# Side-chain recognition between a minibinder and a bacterial FMN-binding protein

The starting design was a 79-residue minibinder that laid a strand, a loop and a helix against its target, a bacterial FMN-binding protein related to pyridoxamine 5'-phosphate oxidase. All structures and binding effects described here came from computation rather than measurement.

Target sequence: MNEKILEILKYEGPAPFVTNGRDGVHMVSTWNSYIEVEDNNFLIPVGGLYKTQENIQNGGEVQMIIGSKEVMGISHMGAGFLLKGTAVFEFEGKRFEKTKSRFEWARAVMVFHINEEYELI

Starting design: REVTDDDPRPFRIDLDPYAFDGSEDAARAMLDFAARLGSSRYVIVEPAEEGTSAPRELGRAATREEAEAVIRRWIEARQ

A model of the two together, with the target as the first chain:
């Protein structure tokens, strides 16, 4: 995992992400503090996200922006990344149990596998 | 079905109660991301909760400012 991404996740911030459905682009948000890193994956607790789940199950790409004003960017304080990849929802297993232990309301864990990263200005 | 050129697919923004807060920071981040993706139209939705009714459309917006107003009203109504 890119070290600057790891640094960004040390600070609280909103982390919006999108999927594509037949109805168009569907956006929701999570928080930097909710994200757990495992190898090149983000583990994200799932409470609702029913439309997001449907879009992902239909083979949709996930795109997410993360950022923090506390991390040095390319030319100024404030760093951000556009992340692209795929995801799966897990409703059982070790990743889910770890997520459930942190977030009692979680019905699943979204495992976002990051394929591409683009640092934002 | 006939595809009109009136409007490309709008961005659907779900105000997810499980991530809670609906804060202005989260709203701003979502709208910034939508703008980066080229969106100029928005549908703001309160997503369905498990075992409840269908998602509820809160409003449609043709500008970022209108979308912010819809979201702000929803945040204020929940306080």
């Amino acid at each position: 995992m890119n070290e600057k991404i790891l640094e960004i996740l040390k600070y609280e911030g909103p982390a919006p992400f999108v999927t594509n459905g037949r109805d168009g682009v569907h956006m929701v948000s999570t928080w930097n503090s909710y994200i757990e890193v495992e190898d090149n994956n983000f583990l994200i607790p799932v409470g609702g996200l029913y439309k997001t789940q449907e879009n992902i199950q239909n083979g949709g790409e996930v795109q997410m922006i993360i950022g923090s004003k506390e991390v040095m960017g390319i030319s100024h304080m404030g760093a951000g990344f556009l992340l692209k990849g795929t995801a799966v929802f897990e409703f059982e297993g070790k990743r889910f149990e770890k997520t459930k232990s942190r977030f009692e309301w979680a019905r699943a864990v979204m495992v976002f596998h990051i394929n591409e990263e683009y640092e934002l200005i | 079905r006939e595809v009109t050129d009136d409007d490309p697919r709008p961005f659907r923004i779900d105000l997810d109660p499980y991530a809670f807060d609906g804060s202005e920071d989260a709203a701003r981040a979502m709208l910034d991301f939508a703008a980066r993706l080229g969106s100029s139209r928005y549908v703001i939705v309160e997503p369905a909760e498990e075992g409840t009714s269908a998602p509820r459309e809160l409003g449609r917006a043709a500008t970022r400012e209108e979308a912010e107003a819809v979201i702000r009203r929803w945040i204020e109504a929940r306080q």

The binder's first strand paired with a target strand, R12 and D14 making backbone hydrogen bonds to target V25 and M27. In the following loop, Y18 lay against target G47 and W105. The first helix covered a largely nonpolar sheet surface, where binder F33 sat among target P16, V18, M27, Q63, M64, I65 and L82.

Each step made one or more replacements in the binder and was compared with the parent, the best design up to that point.

## Step 1: L37P

According to the prediction, L37P made the binder far worse at holding the target. L37, in the first helix, had rested on target V18, and the variant could not be placed with confidence. Proline lacks the amide hydrogen that helical bonding requires, so it may have distorted the helix as well as removing a contact. The starting design remained the parent.

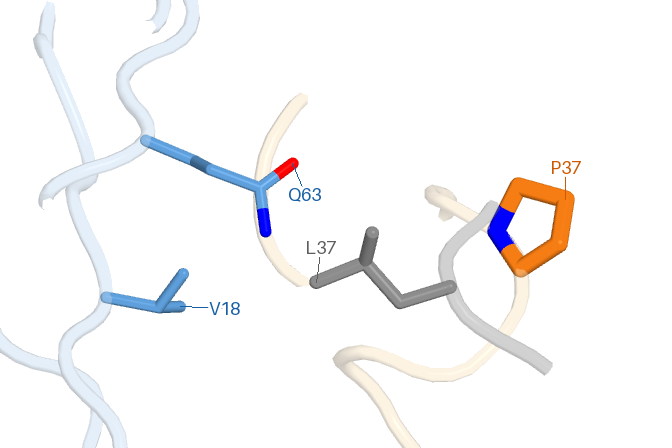
L37P laid onto the parent's pose near target V18 and Q63, with the old side chain gray, the new one orange and target residues blue. The close-ups each come from a single predicted structure, whose polar contacts are dashed; the discussion ignores those that don't recur across predictions.

## Step 2: A19L

The predicted effect of A19L was much stronger binding. The loop alanine had only grazed target S29 and W31, whereas leucine packed against S29, T30, Y34 and L49 and made a backbone hydrogen bond to W31. Filling this partly nonpolar site apparently outweighed losses elsewhere, including the hydrogen bond from binder E50 to target Y50. The variant became the parent.

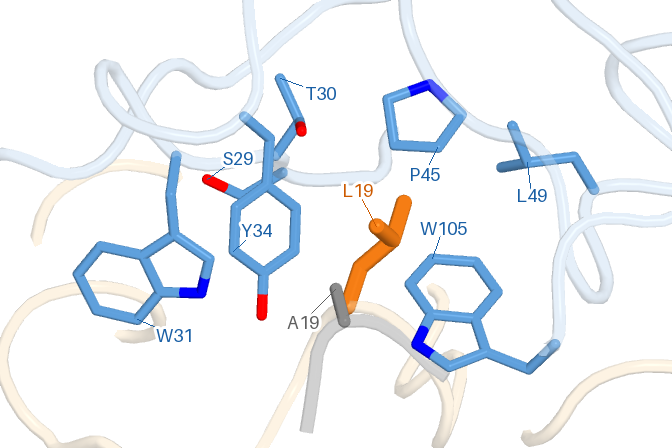
A19L among target S29, T30, W31, Y34 and L49.

## Step 3: R9N/D21G

For the R9N/D21G variant, modelled binding persisted essentially unchanged. N9 brushed target G24 where arginine had no stable partner, and G21 gave up a marginal contact with target W31. Neither loop position was contributing much contact, and the parent was kept.

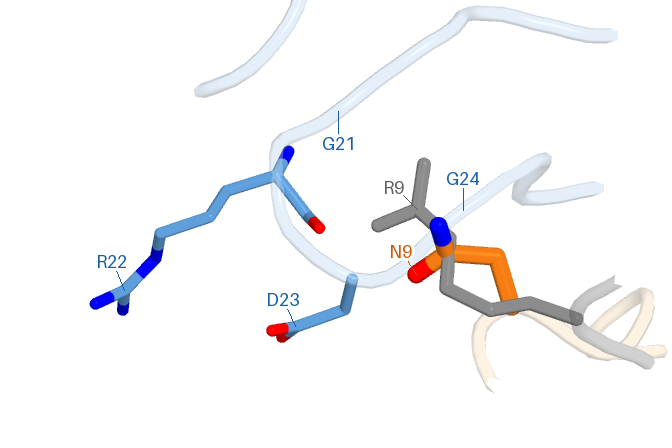
R9N beside the target loop from G21 to G24.

## Step 4: Y18F/A34V

Given Y18F/A34V, the variant was expected to fall far short of the parent in binding. Y18 had lain against target G47, G48 and W105, while A34 just reached target M27. No reliable pose emerged for the variant, which was dropped. Either the missing hydroxyl or a β-branched valine within the helix could have been responsible.

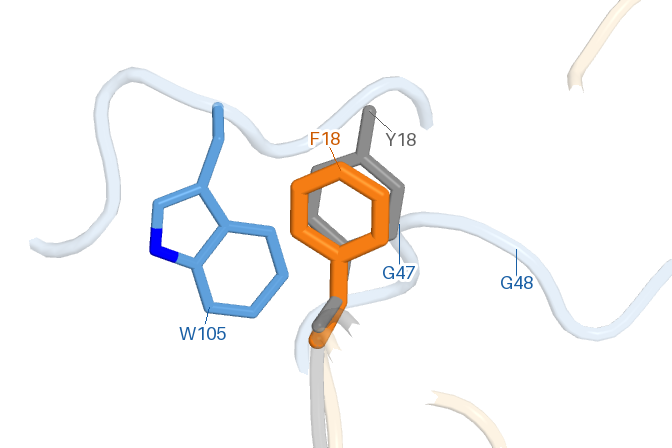
Y18F with target G47, G48 and W105.

## Step 5: E24M/P55L

E24M/P55L was computed to give a far better binder. Position 24, in the first helix, had no lasting target contact before or after. L55, in the third strand, met target H26 and K51 as proline had, while binder S53 gained packing against target Y50 and K51, and binder D21 against target W31. Leucine may have suited the strand better and helped settle the neighboring loop, but neither replacement was tested alone. Both were carried forward.

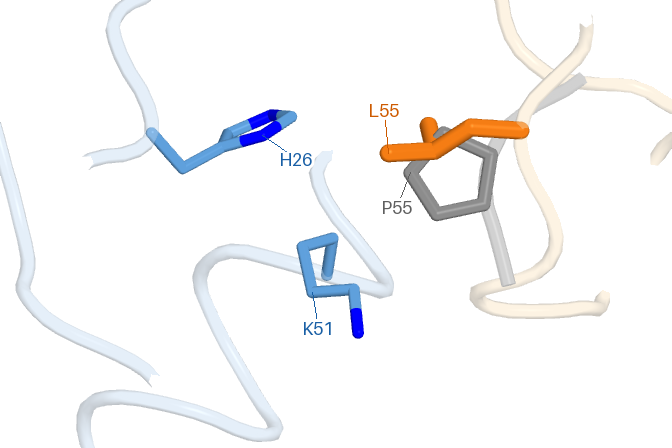
P55L against target H26 and K51.

## Step 6: D16Y/F33A

It seemed from the model that D16Y/F33A left affinity lower. Alanine kept target P16, M27 and I65 but no longer reached V18, Q63, M64 or L82. Binder Y16 found no steady partner, and nearby Y18 lost its packing. A poorly filled patch and a disturbed loop were both plausible causes, and neither replacement was retained.

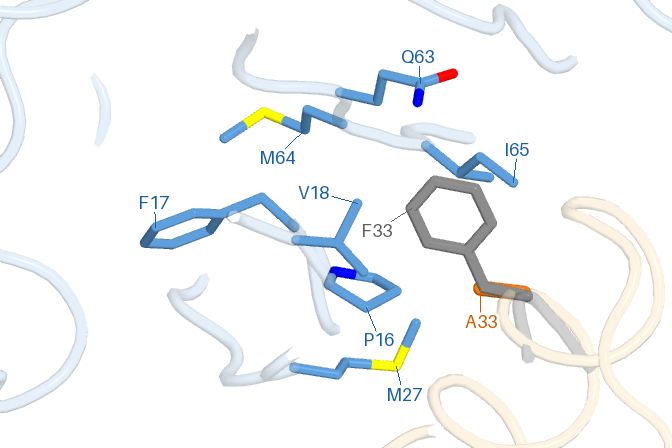
F33A facing target P16, V18, M27 and I65.

## Step 7: Y18L/F33I

The prediction was that Y18L/F33I greatly loosened the binder's hold. L18 kept target G47 but lost G48 and W105, and I33 reached only target P16, M27 and I65. Trading flat rings for branched aliphatic groups thinned both contacts, although their shares of the loss could not be separated. The parent stood.

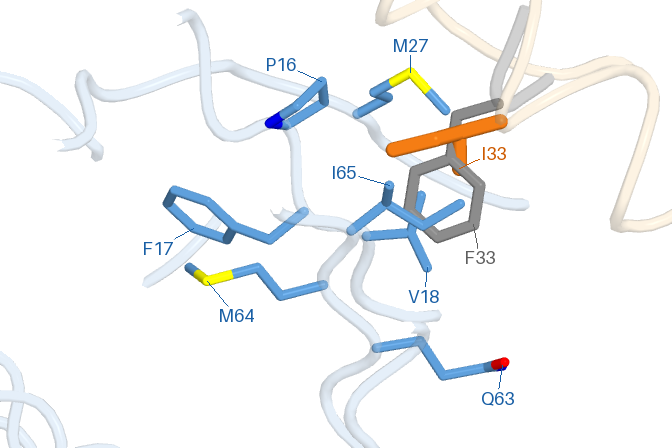
F33I over target P16, V18, M27 and I65.

## Step 8: A29S

The likely effect of A29S, as computed, was neither stronger nor weaker binding. Serine rested on target P14 and P16 just as alanine had, suggesting that this helical position could accommodate a small polar group without profiting from it. Alanine was kept.

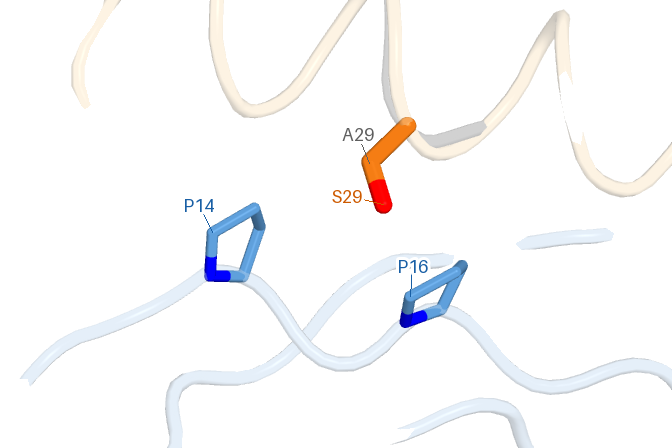
A29S next to target P14 and P16.

## Step 9: V3L/F33L

For V3L/F33L, predicted binding stayed about the same. Loop position 3 made no steady target contact in either form. L33 lost target Q63, M64 and L82, but held P16, V18, M27 and I65 and added F17, which apparently covered enough of the nonpolar patch. The parent was unchanged.

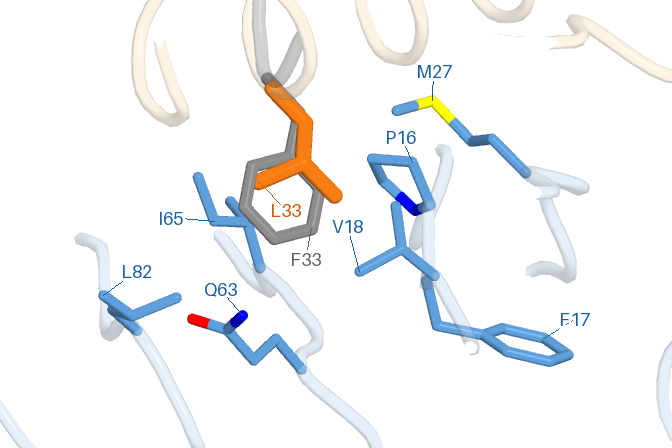
F33L among target P16, F17, V18, M27 and I65.

## Step 10: S53N

With S53N, the variant was expected to equal the parent in binding. Asparagine preserved the loop's hydrogen bond to target E54 and its packing against Y50, though not against K51. Either small polar side chain seemed adequate, and serine stayed.

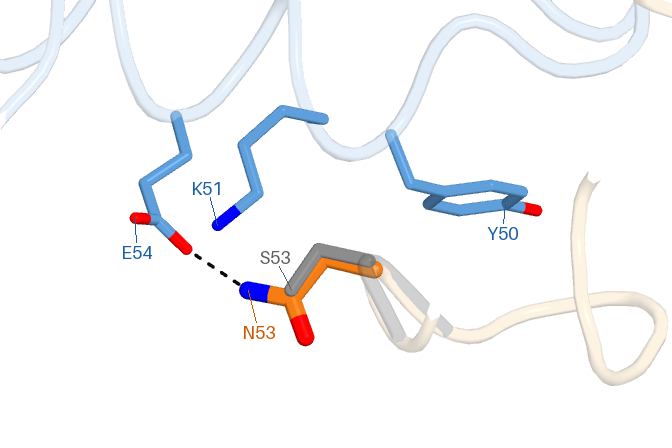
S53N beside target Y50, K51 and E54.

## Step 11: R9E/A34P

The calculation marked R9E/A34P as probably a worse binder. E9 lay against target D23 and G24, where arginine had met only G24, and P34 skimmed target M27 as alanine had. No lost contact explained the result. Proline may have strained the helix, or glutamate may have been repelled by target D23. The pair was set aside.

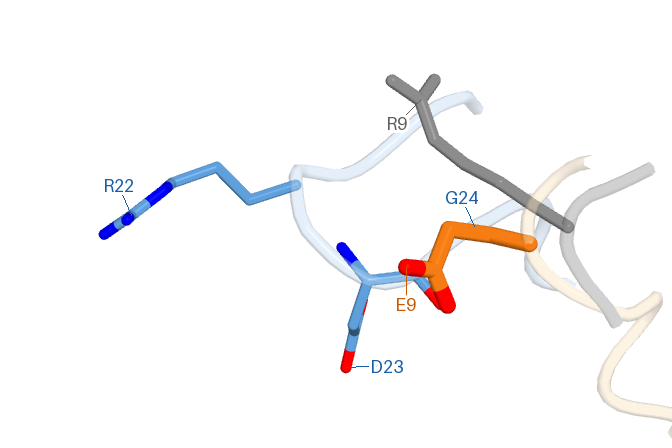
R9E near target R22, D23 and G24.

## Step 12: A34M

A34M appeared to leave computed affinity where it was. Methionine turned a glancing contact with target M27 into fuller packing, but binder I13 lost its contact with that same residue. One nonpolar contact may simply have displaced another, and the replacement was not adopted.

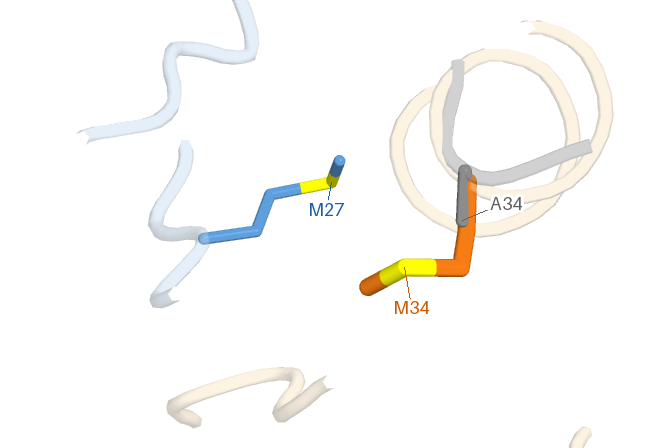
A34M alongside target M27.

## Step 13: P10Y/L19S/R36V

According to the prediction, P10Y/L19S/R36V weakened the hold on the target. S19 kept the backbone hydrogen bond to target W31 and bonded to the backbone of S29, but surrendered leucine's packing, including that with target Y34 and L49. V36 lost arginine's contact with target L120, and position 10 remained peripheral. Emptying the leucine site was a reasonable explanation, though not one tested separately. The parent was retained.

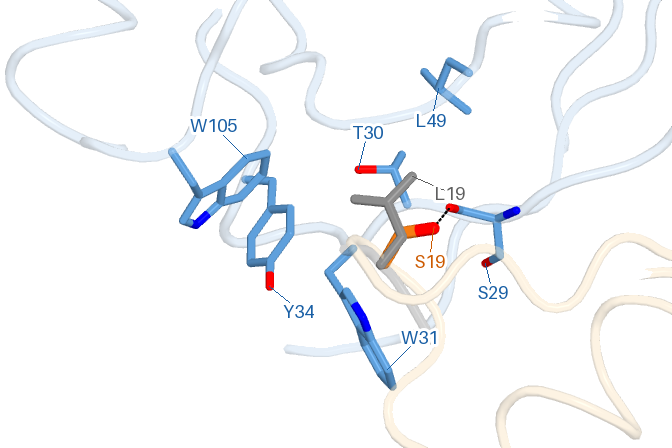
L19S with target S29, T30, W31, Y34 and L49.

## Step 14: F33L

The modelled effect of F33L alone was binding of about the same strength. Leucine again covered target P16, F17, V18, M27 and I65, supporting the reading of step 9. Unlike alanine and isoleucine, it reached target V18, so coverage may have mattered more than aromaticity. The parent kept F33.

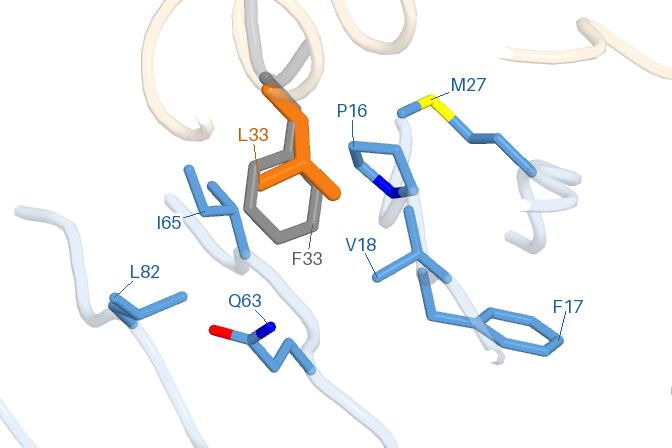
F33L facing target P16, F17, V18, M27 and I65.

## Step 15: R9K/L19P/G51S

For R9K/L19P/G51S, binding was predicted to deteriorate. P19 still contacted target S29, T30, W31 and Y34 but lost L49, and binder Y18 slipped off target G48. K9 gained a hydrogen bond to the backbone of target R22, and S51 packed against target Y50. Those gains apparently did not compensate, perhaps because proline reshaped the loop around position 19. The variant was discarded.

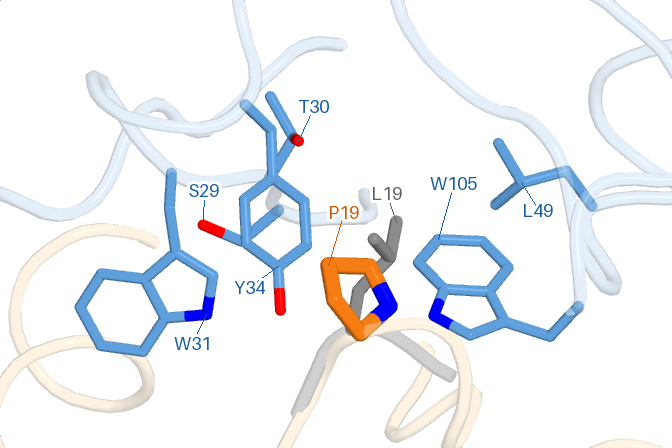
L19P amid target S29, T30, W31, Y34 and L49.

## Step 16: F11Y/D21I

Given F11Y/D21I, the variant was expected to match the parent in binding. Y11 lay on target V25 and I21 on target W31, as their predecessors had. Neither the added hydroxyl on the strand nor the more hydrophobic loop residue brought an evident advantage, and neither was kept.

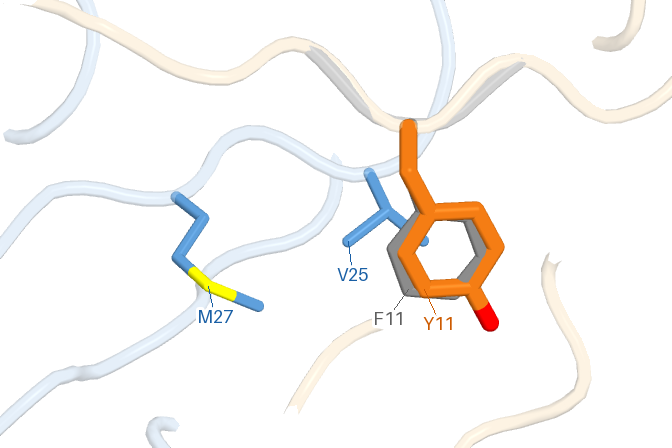
F11Y by target V25 and M27.

## Step 17: R9N

R9N was computed to be a broadly neutral change. Packing against target G24 dwindled to a light touch, while binder P10 gained a backbone hydrogen bond to target V25. As in step 3, arginine seemed dispensable in this loop, and the parent stayed in place.

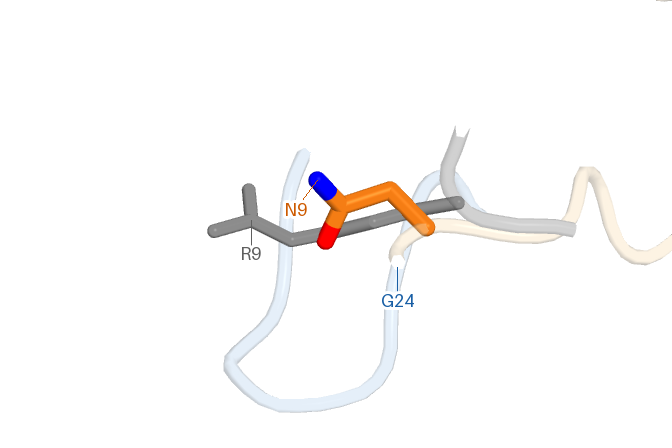
R9N next to target G24.

## Step 18: F11V/D21Q/S39L

It seemed that F11V/D21Q/S39L left predicted affinity higher. Valine, which favors strands, touched target V25 and M27 where F11 had met only V25. Q21 exchanged packing against target W31 for a hydrogen bond to target Y34. L39 brought a previously unengaged loop position onto target V25. Better nonpolar coverage and the new hydrogen bond could each have contributed, and all three replacements passed into the new parent.

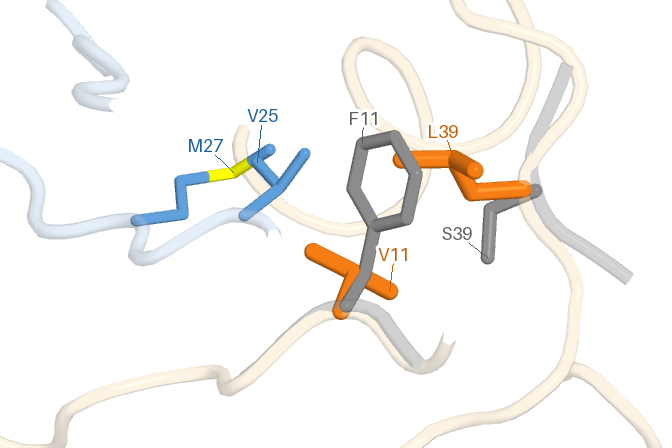
F11V and S39L around target V25 and M27.

## Step 19: D16E

According to the prediction, D16E made the binder no better or worse at holding the target. Aspartate had lightly touched target V28, G48 and L49, and the longer glutamate packed against L49. Setting a charged side chain against leucine presumably offered little, and D16 was retained.

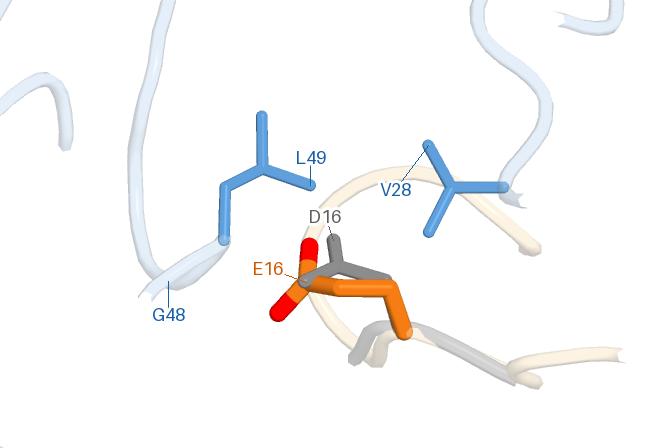
D16E near target V28, G48 and L49.

## The resulting design

The best design was that of step 18, which carried F11V/A19L/D21Q/E24M/S39L/P55L. It was predicted to bind far better than the start, and its interface was modelled with confidence.

Final design: REVTDDDPRPVRIDLDPYLFQGSMDAARAMLDFAARLGLSRYVIVEPAEEGTSALRELGRAATREEAEAVIRRWIEARQ

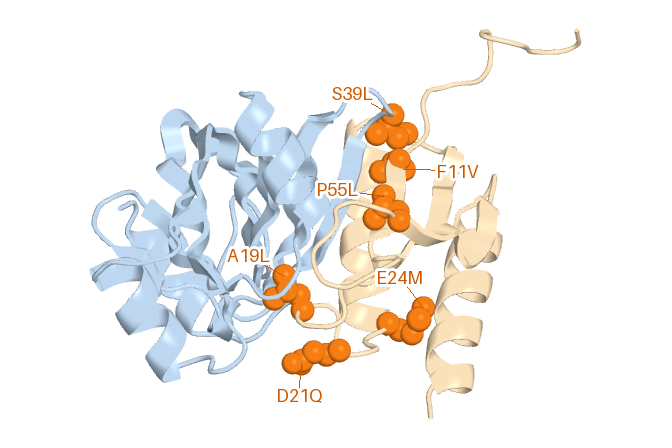
The final complex, with the target pale blue, the binder pale orange and side chains that differ from the start as orange spheres.

## What the target wants from a binder

The predictions favored a binder that paired its backbone at R12 and D14 with target V25 and M27 and filled the neighboring surfaces with nonpolar side chains. The clearest preference was for leucine at binder position 19, against target T30, Y34 and L49, the only gain traced to a single replacement. Position 33 was served equally by phenylalanine or leucine, spanning target P16, V18, M27 and I65. Tyrosine at 18, against target W105, appeared worth keeping, although it was never replaced alone.

Further gains came in groups: L55 with M24, and V11 and L39 around target V25 together with Q21 bonded to target Y34. Small residues sufficed at binder position 29, either serine or asparagine at 53 could bond to target E54, and position 9 tolerated asparagine.

The predictions disfavored proline in the first helix, clearly at 37 and possibly at 34. Variants with serine or proline at 19, alanine or isoleucine at 33, phenylalanine or leucine at 18, or valine at 34 also fared worse, though each carried other replacements that may have shared the blame.